# Editing a minibinder against a bacterial CBS domain-containing protein

The target, a bacterial CBS domain-containing protein: MFSKMNEKSASAKSRLRCREIMTDNVLTTTGVMSLRDAAQMMKDGDIGVLPVVEQKTNKLVGIVTDRDIVVRAVAVGKGADAIVAEAMTTELFTAKPDDFAFEAIRTMGERQVRRIPIVDEAGVLQGIVSMADIALEMEDEREIAETLEEISSGASFWKKG

The starting minibinder: SEAARALLARLRSRLGQARSDRDYYGRRVEADPDDLDARQALAEAAGMAYYLSEFIEFLEERQFDGPPGEARRAFHRWLARN

Computed backbone of the complex, before any changes:
């Protein structure tokens, strides 16, 4: 019988390790930083999420988002001098640099998180794999391209004016 | 608008396909956890399902009413920040 080569020839890009696709230049904060300063970092970096690390070791201890600041501090009457530790999430879903990238993708879907911090054996933050990184890979994947192409072509075709 | 409804309908159809694939490959992985091809296919289907569900939610929350290409670009910019 003929080989199932085309079924076994999964994309080489989807066999990548997390260290190969992660963003390793990541803005971080600490648990003792004020929410004002964390929000300023988010504004200056044009990003809504910061990993929280222990300053001396760079070990990951949490994640804080602009929504966390609004909901967990502002909404309950805490001032901007409250600290990141009071608003951060400590239940984290992480991966290791040598894990397959597709494992991080699976975790995103299962845990409903758009970012997977990549930590080493000691818990030290190495980088982040994000849905934005995955979206760039998915733009190269035919399934997404075909979906958007079909919609765009249909819409263009009907707008004859 | 009709274009916006057509986009959402296509995204929902593809979401259903991705969820069906996720369920199928989930059973394959449960039966043989060492089958790397099945694990990859499961991850891709789960990732696609999550991507599409987030895209649909993004469009609905903003009542987006522009071309599909602009919808995709707007969503990807939002993903990069959030």
């Amino acid at each position: 019988m003929f080989s199932k080569m085309n079924e076994k020839s999964a994309s080489a890009k989807s066999r990548l390790r997390c260290r190969e696709i992660m963003t390793d230049n990541v803005l971080t904060t600490t648990g003792v930083m004020s929410l004002r300063d964390a929000a300023q970092m988010m504004k200056d970096g044009d990003i809504g999420v910061l990993p929280v690390v222990e300053q001396k070791t760079n070990k990951l201890v949490g994640i804080v988002t602009d929504r966390d600041i609004v909901v967990r501090a502002v909404a309950v009457g805490k001032g901007a001098d409250a600290i990141v530790a009071e608003a951060m999430t400590t239940e984290l879903f992480t991966a290791k640099p040598d894990d397959f990238a597709f494992e991080a993708i699976r975790t995103m879907g299962e845990r409903q998180v758009r970012r997977i911090p990549i930590v080493d054996e000691a818990g030290v933050l190495q980088g982040i794999v994000s849905m934005a990184d995955i979206a760039l890979e998915m733009e190269d994947e035919r399934e997404i391209a075909e979906t958007l192409e079909e919609i765009s072509s249909g819409a263009s075709f009907w707008k004859k004016g | 608008s009709e274009a916006a409804r057509a986009l959402l309908a296509r995204l929902r159809s593809r979401l259903g396909q991705a969820r069906s694939d996720r369920d199928y490959y989930g059973r394959r992985v449960e039966a043989d956890p060492d089958d790397l091809d099945a694990r990859q296919a499961l991850a891709e289907a789960a990732g696609m399902a999550y991507y599409l569900s987030e895209f649909i939610e993004f469009l609905e929350e903003r009542q987006f009413d522009g071309p599909p290409g602009e919808a995709r670009r707007a969503f990807h910019r939002w993903l990069a920040r959030n």

Every structure and binding outcome here was predicted, and nothing was measured.

## 1. p.Leu36Trp

Binder Leu36, in helix 2, rested against target Arg15, Phe100 and Phe102. With p.Leu36Trp, the binder was predicted to bind far less readily, so the start remained the running best.

Tryptophan kept both phenylalanine contacts, but it and binder Asp37 and Gln40 all lost their hold on target Arg15. The bulky ring may have crowded this corner.

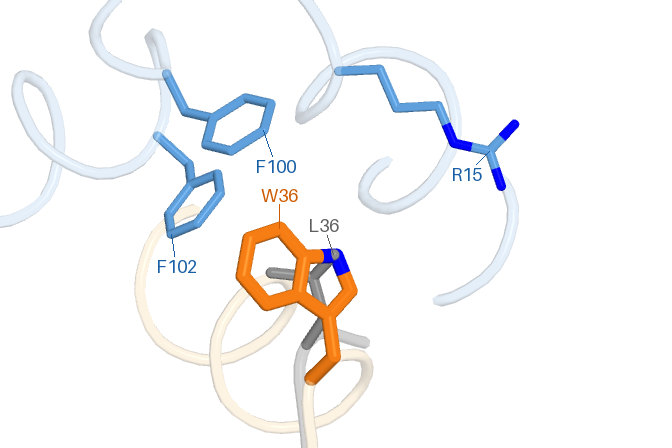
The p.Leu36Trp edit, with the old side chain gray, the new one orange, and target Arg15, Phe100 and Phe102 blue. Here and below, any dashes link polar atoms that lie close in one sampled model; the text goes by what most predictions agree on, which may be fewer bonds.

## 2. p.Leu7Glu/p.Leu79Ile

Binder Leu7, in helix 1, touched target Ile151, while Leu79, in helix 3, met target Met131 and Ala132. With both edits present, predicted binding fell sharply, and they were dropped.

The binder shifted. Its Glu7 found no steady partner, and Ile79 lost target Ala132, though it kept Met131 and gained a backbone hydrogen bond to Arg115. Poorer hydrophobic packing at either position could be responsible.

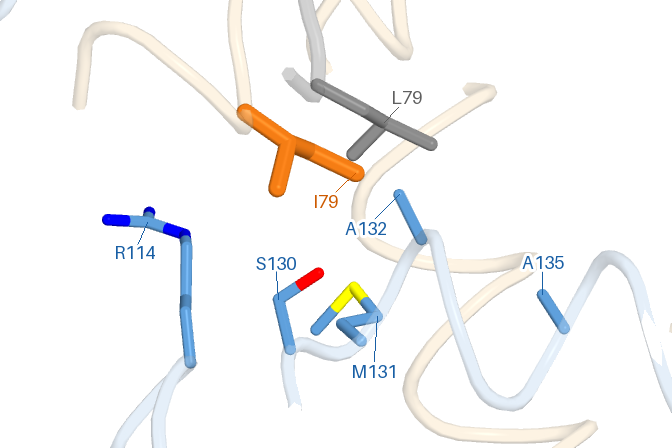
The p.Leu79Ile edit beside target Arg114, Met131 and Ala132.

## 3. p.Asp37Ala/p.Arg72Tyr

Binder Asp37, in helix 2, formed a salt bridge with target Arg15, and Arg72, in helix 3, touched target Leu148. According to the prediction, this mutant held the target worse, and it was discarded.

Tyr72 kept its contact and added a hydrogen bond to target Glu141, while Ala37 made no steady contact. The missing salt bridge is a plausible cause, though neither edit was tried alone.

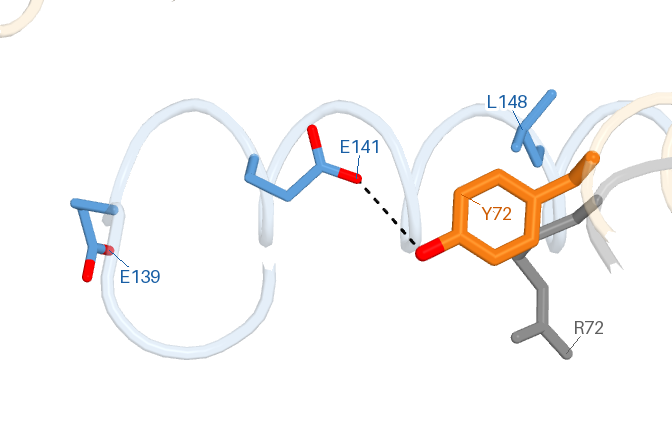
The p.Arg72Tyr edit with target Glu139, Glu141 and Leu148.

## 4. p.Leu42Glu/p.Arg81Ala

Binder Leu42, in helix 2, lay against target Arg106, and Arg81, in helix 3, paired with target Asp46. Carrying both edits, the binder was expected to bind about as before, and neither was kept.

In a shifted pose, Glu42 gained a salt bridge to target Arg106. Ala81 lost the bridge to target Asp46 but retained a backbone hydrogen bond with Gly48. Gain and loss may have cancelled.

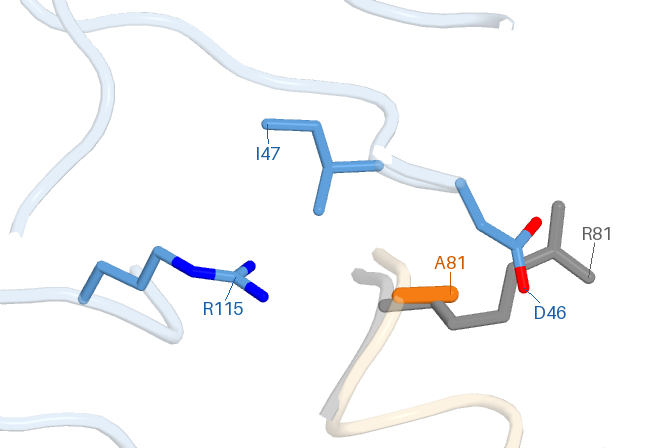
The p.Arg81Ala edit near target Asp46, Ile47 and Arg115.

## 5. p.Arg14Tyr

Binder Arg14, in helix 1, hydrogen-bonded to target Thr147 and the backbone of Glu143. In the presence of p.Arg14Tyr, modelled binding appeared essentially unaffected, and the running best stood.

Tyr14 made no lasting contact, suggesting that those hydrogen bonds contributed little.

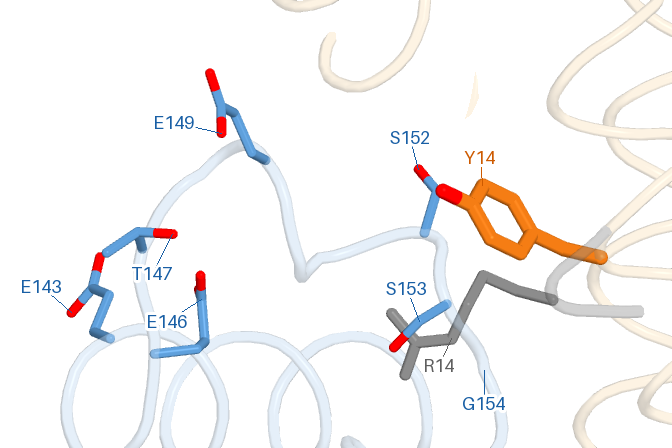
The p.Arg14Tyr edit with target residues including Glu143 and Thr147.

## 6. p.Leu52Met

Binder Leu52, in helix 2, only grazed target Ile144. The prediction made this mutant neither clearly better nor worse at holding the target, so leucine stayed.

Met52 had no steady partner, and binder Leu7 and Arg10 let go of target Ile151. These contacts were probably peripheral.

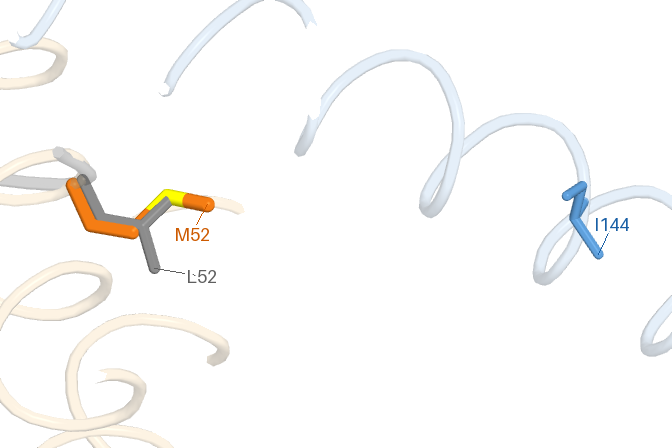
The p.Leu52Met edit beside target Ile144.

## 7. p.Leu36Lys/p.Glu54Asp

In helix 2, binder Leu36 touched target Arg15, Phe100 and Phe102, while Glu54 formed a salt bridge with target Arg114. With these edits, the binder was predicted to bind much less readily, and both were rejected.

The mutant could not be placed reliably, so its contacts are unknown. Lysine may suit neither the aromatic rings nor the nearby positive charge, and the shorter aspartate may fall short of its partner.

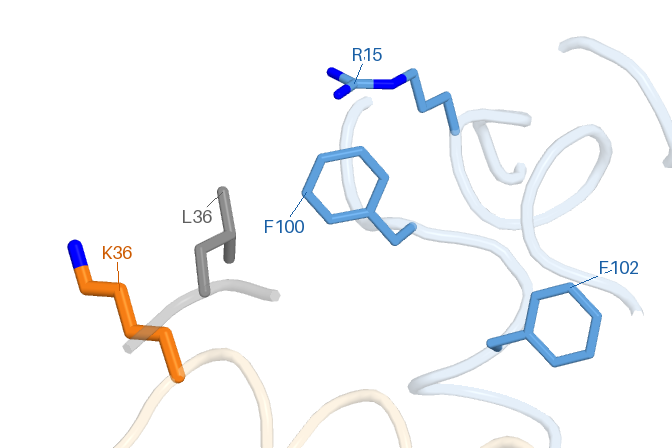
The p.Leu36Lys edit with target Arg15, Phe100 and Phe102.

## 8. p.Ala43Gly

Binder Ala43, in helix 2, sat against target Phe102 and Arg106. With p.Ala43Gly present, computed binding appeared enhanced, and this mutant became the running best.

Gly43 merely brushed target Phe102, Ile105 and Arg106, and the contacts offer no clear explanation. Glycine usually costs helix stability, but removing a methyl group may have relieved a tight fit.

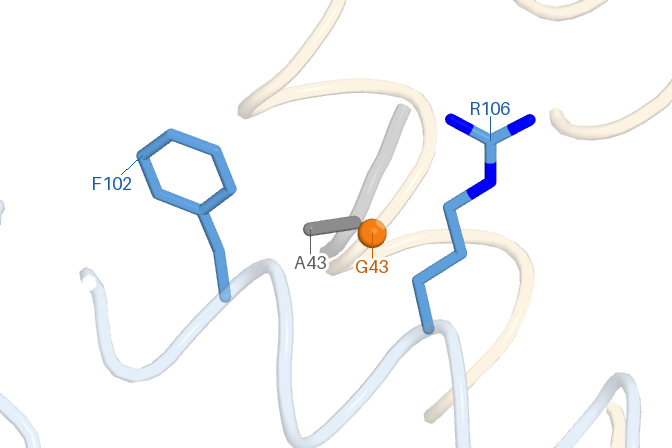
The p.Ala43Gly edit facing target Phe102 and Arg106.

## 9. p.Asp21Leu

Binder Asp21, in helix 1, had no consistent contact with the target. According to the prediction, p.Asp21Leu left the binder's hold about the same, and it was not adopted.

The binder shifted, but Leu21 also found no partner, which probably explains the indifference.

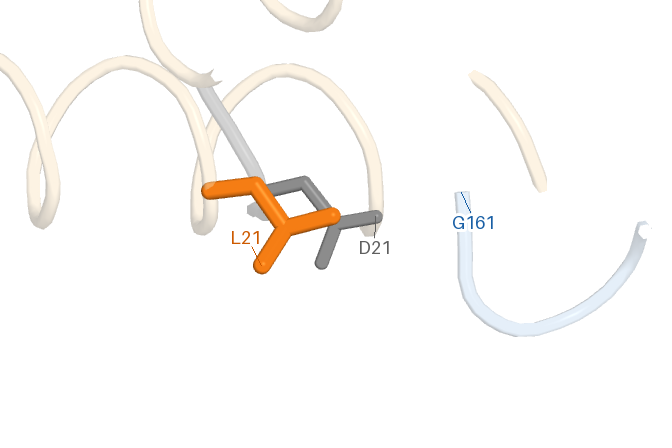
The p.Asp21Leu edit with target Gly161.

## 10. p.Gly47Phe/p.Glu54Gln

In helix 2, binder Gly47 scarcely reached target Ile105, and Glu54 paired with target Arg114. So edited, the binder was predicted to bind more readily, and both edits joined p.Ala43Gly in the running best.

The pose moved, with Phe47 nestling among target Ile105, Met108, Met131, Ile134 and Met138. Gln54 held target Arg114 through a hydrogen bond instead of a salt bridge. Filling the hydrophobic patch is an appealing explanation, but the edits were never separated.

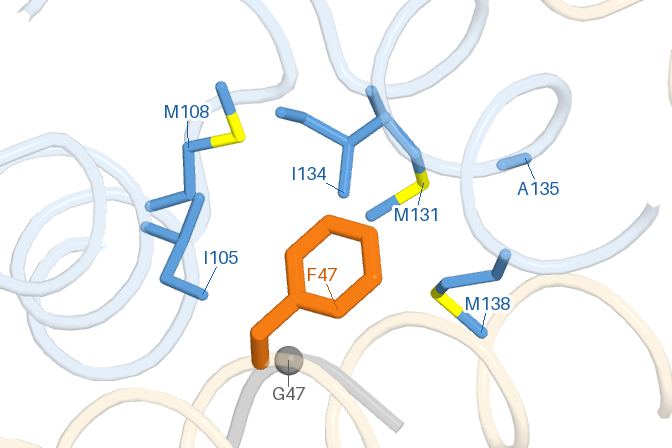
The p.Gly47Phe edit among target Ile105, Met108, Met131, Ile134 and Met138.

## 11. p.Gln40Tyr/p.Tyr50Lys

Binder Gln40 touched target Ser14 and Phe102 and hydrogen-bonded to Arg15. Further along helix 2, Tyr50 lay against target Met108, Gly109, Gln112, Val113, Arg114 and Met131. With these edits present, predicted binding appeared diminished, and both were dropped.

Tyr40 met target Lys13, Ser14 and Phe102 but lost the hydrogen bond, while Lys50 retained only target Gly109 and Met131. A flexible, charged chain probably replaced the ring poorly, though either edit could have hurt.

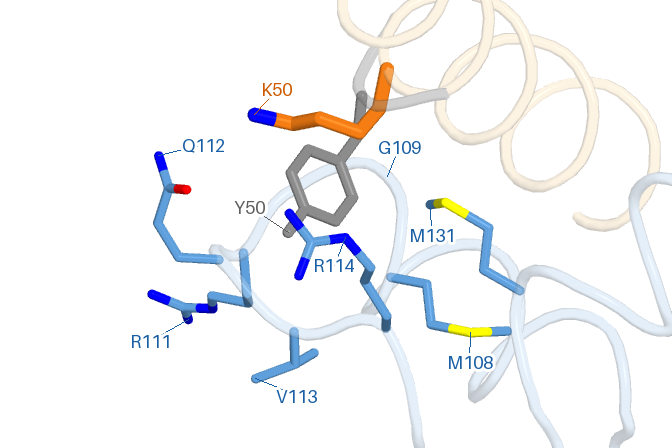
The p.Tyr50Lys edit with target residues including Met108, Gly109, Gln112 and Met131.

## 12. p.Leu79Val

Binder Leu79 contacted target Met131 and Ala132, and its backbone hydrogen-bonded to target Arg115. The prediction made p.Leu79Val worse at holding the target, so leucine remained.

The binder shifted, and Val79 lost target Ala132 while keeping the other two contacts. Isoleucine had lost the same partner, suggesting that beta-branched side chains fit poorly here.

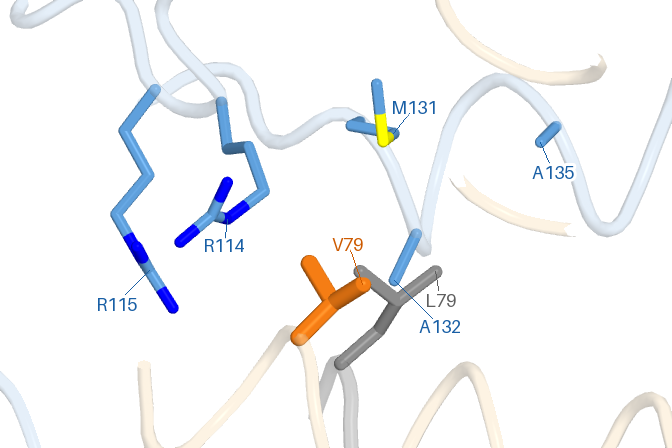
The p.Leu79Val edit beside target Arg115, Met131 and Ala132.

## 13. p.Ala6Gln/p.Tyr25Phe

Binder Ala6 and Tyr25, both in helix 1, lacked steady target contacts. With both replaced, the binder was expected to bind much as before, and the running best stood.

Neither new side chain engaged the target consistently, so both positions probably lay outside the interface.

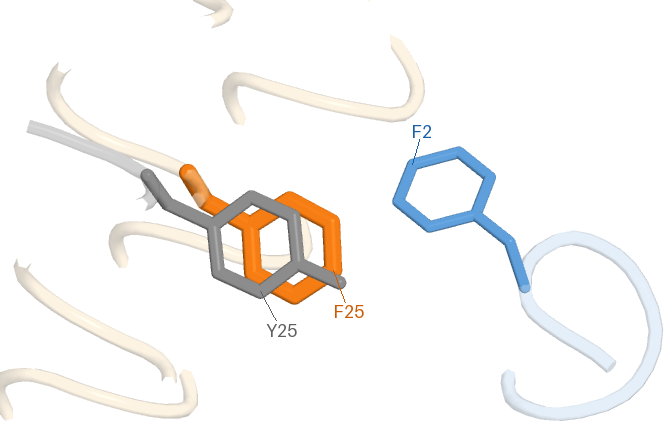
The p.Tyr25Phe edit with target Phe2.

## 14. p.Gly43Val

Binder Gly43 lightly touched target Phe102, Ile105 and Arg106. In the presence of p.Gly43Val, modelled binding appeared greatly diminished, and glycine stayed.

Valine pressed against all three, but the binder moved, its Leu36 losing target Arg15 and Phe100 and its Asp37 losing the salt bridge. Valine probably wedged the surfaces apart, consistent with glycine also outperforming alanine.

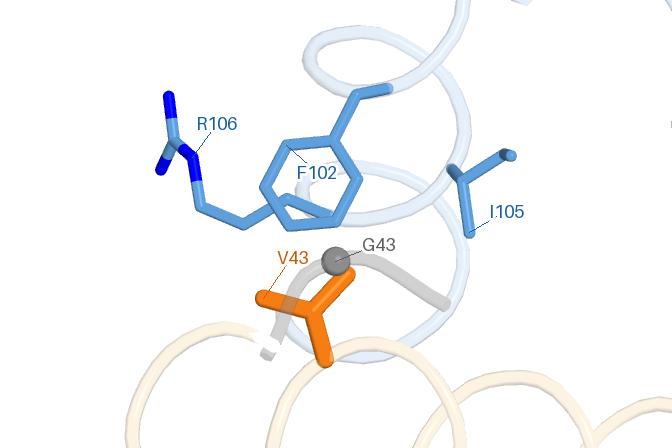
The p.Gly43Val edit facing target Phe102, Ile105 and Arg106.

## 15. p.Arg14Tyr

In the running best, binder Arg14 no longer had a steady target partner. According to the prediction, p.Arg14Tyr again made little difference to the binder's hold, and it was left out.

Tyr14 was equally unengaged, reinforcing the impression that this position mattered little.

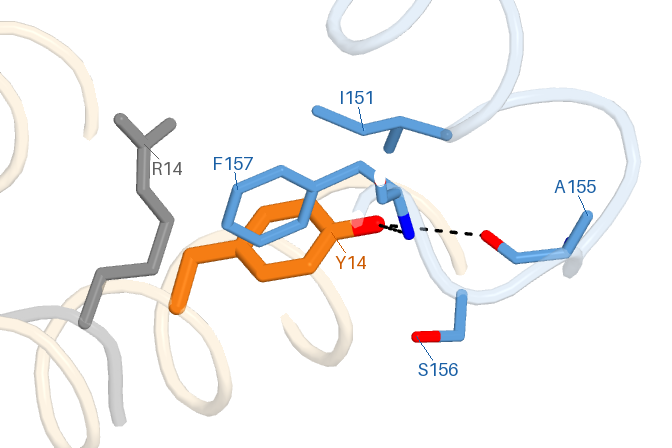
The p.Arg14Tyr edit with target Ile151, Ala155, Ser156 and Phe157.

## 16. p.Tyr50Phe

Besides its broad ring contacts, binder Tyr50 hydrogen-bonded to the backbone of target Gln112. With p.Tyr50Phe, the binder was predicted to bind about as before, and tyrosine was retained.

Phe50 preserved all the packing without the hydrogen bond, suggesting that the ring mattered more than the hydroxyl.

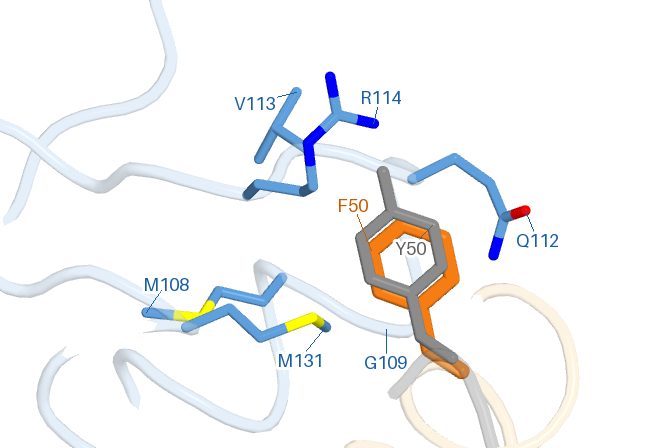
The p.Tyr50Phe edit among target Met108, Gly109, Gln112, Val113, Arg114 and Met131.

## What this target wants from a binder

The best design overall carried p.Ala43Gly/p.Gly47Phe/p.Glu54Gln and was predicted to bind better than the start: SEAARALLARLRSRLGQARSDRDYYGRRVEADPDDLDARQALGEAAFMAYYLSQFIEFLEERQFDGPPGEARRAFHRWLARN

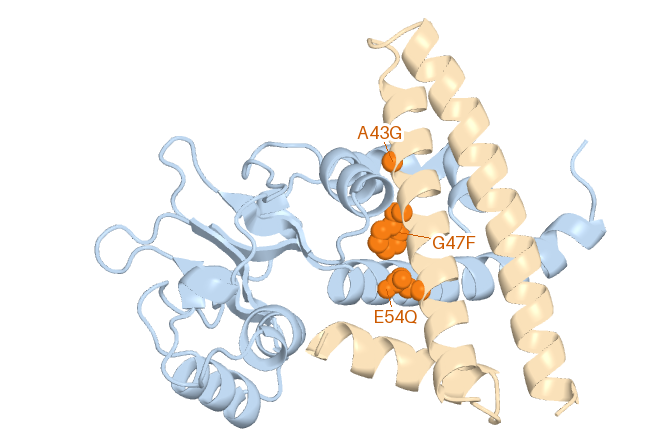
The final complex, with the target pale blue, the binder pale orange and side chains that differ from the start as orange spheres.

The predictions favored an interface built on binder helix 2. It wanted glycine at 43 and an aromatic ring at 50, and it benefited from the combination of Phe47, on the hydrophobic patch around target Met131, and Gln54, beside target Arg114. Leucine fared best at binder position 36, against target Phe100 and Phe102, and at 79 in helix 3, against target Met131 and Ala132. Binder Asp37 and Gln40 supplied polar partners for target Arg15, while the binder's C-terminal backbone hydrogen-bonded to target Gly48, Arg114 and Arg115. Helix 1 ended with no steady contacts.

The predictions argued against bulk at binder position 43, tryptophan at 36 and beta-branching at 79. Lysine at 36 or 50 and alanine at 37 also looked unfavorable, though each was seen only alongside another edit.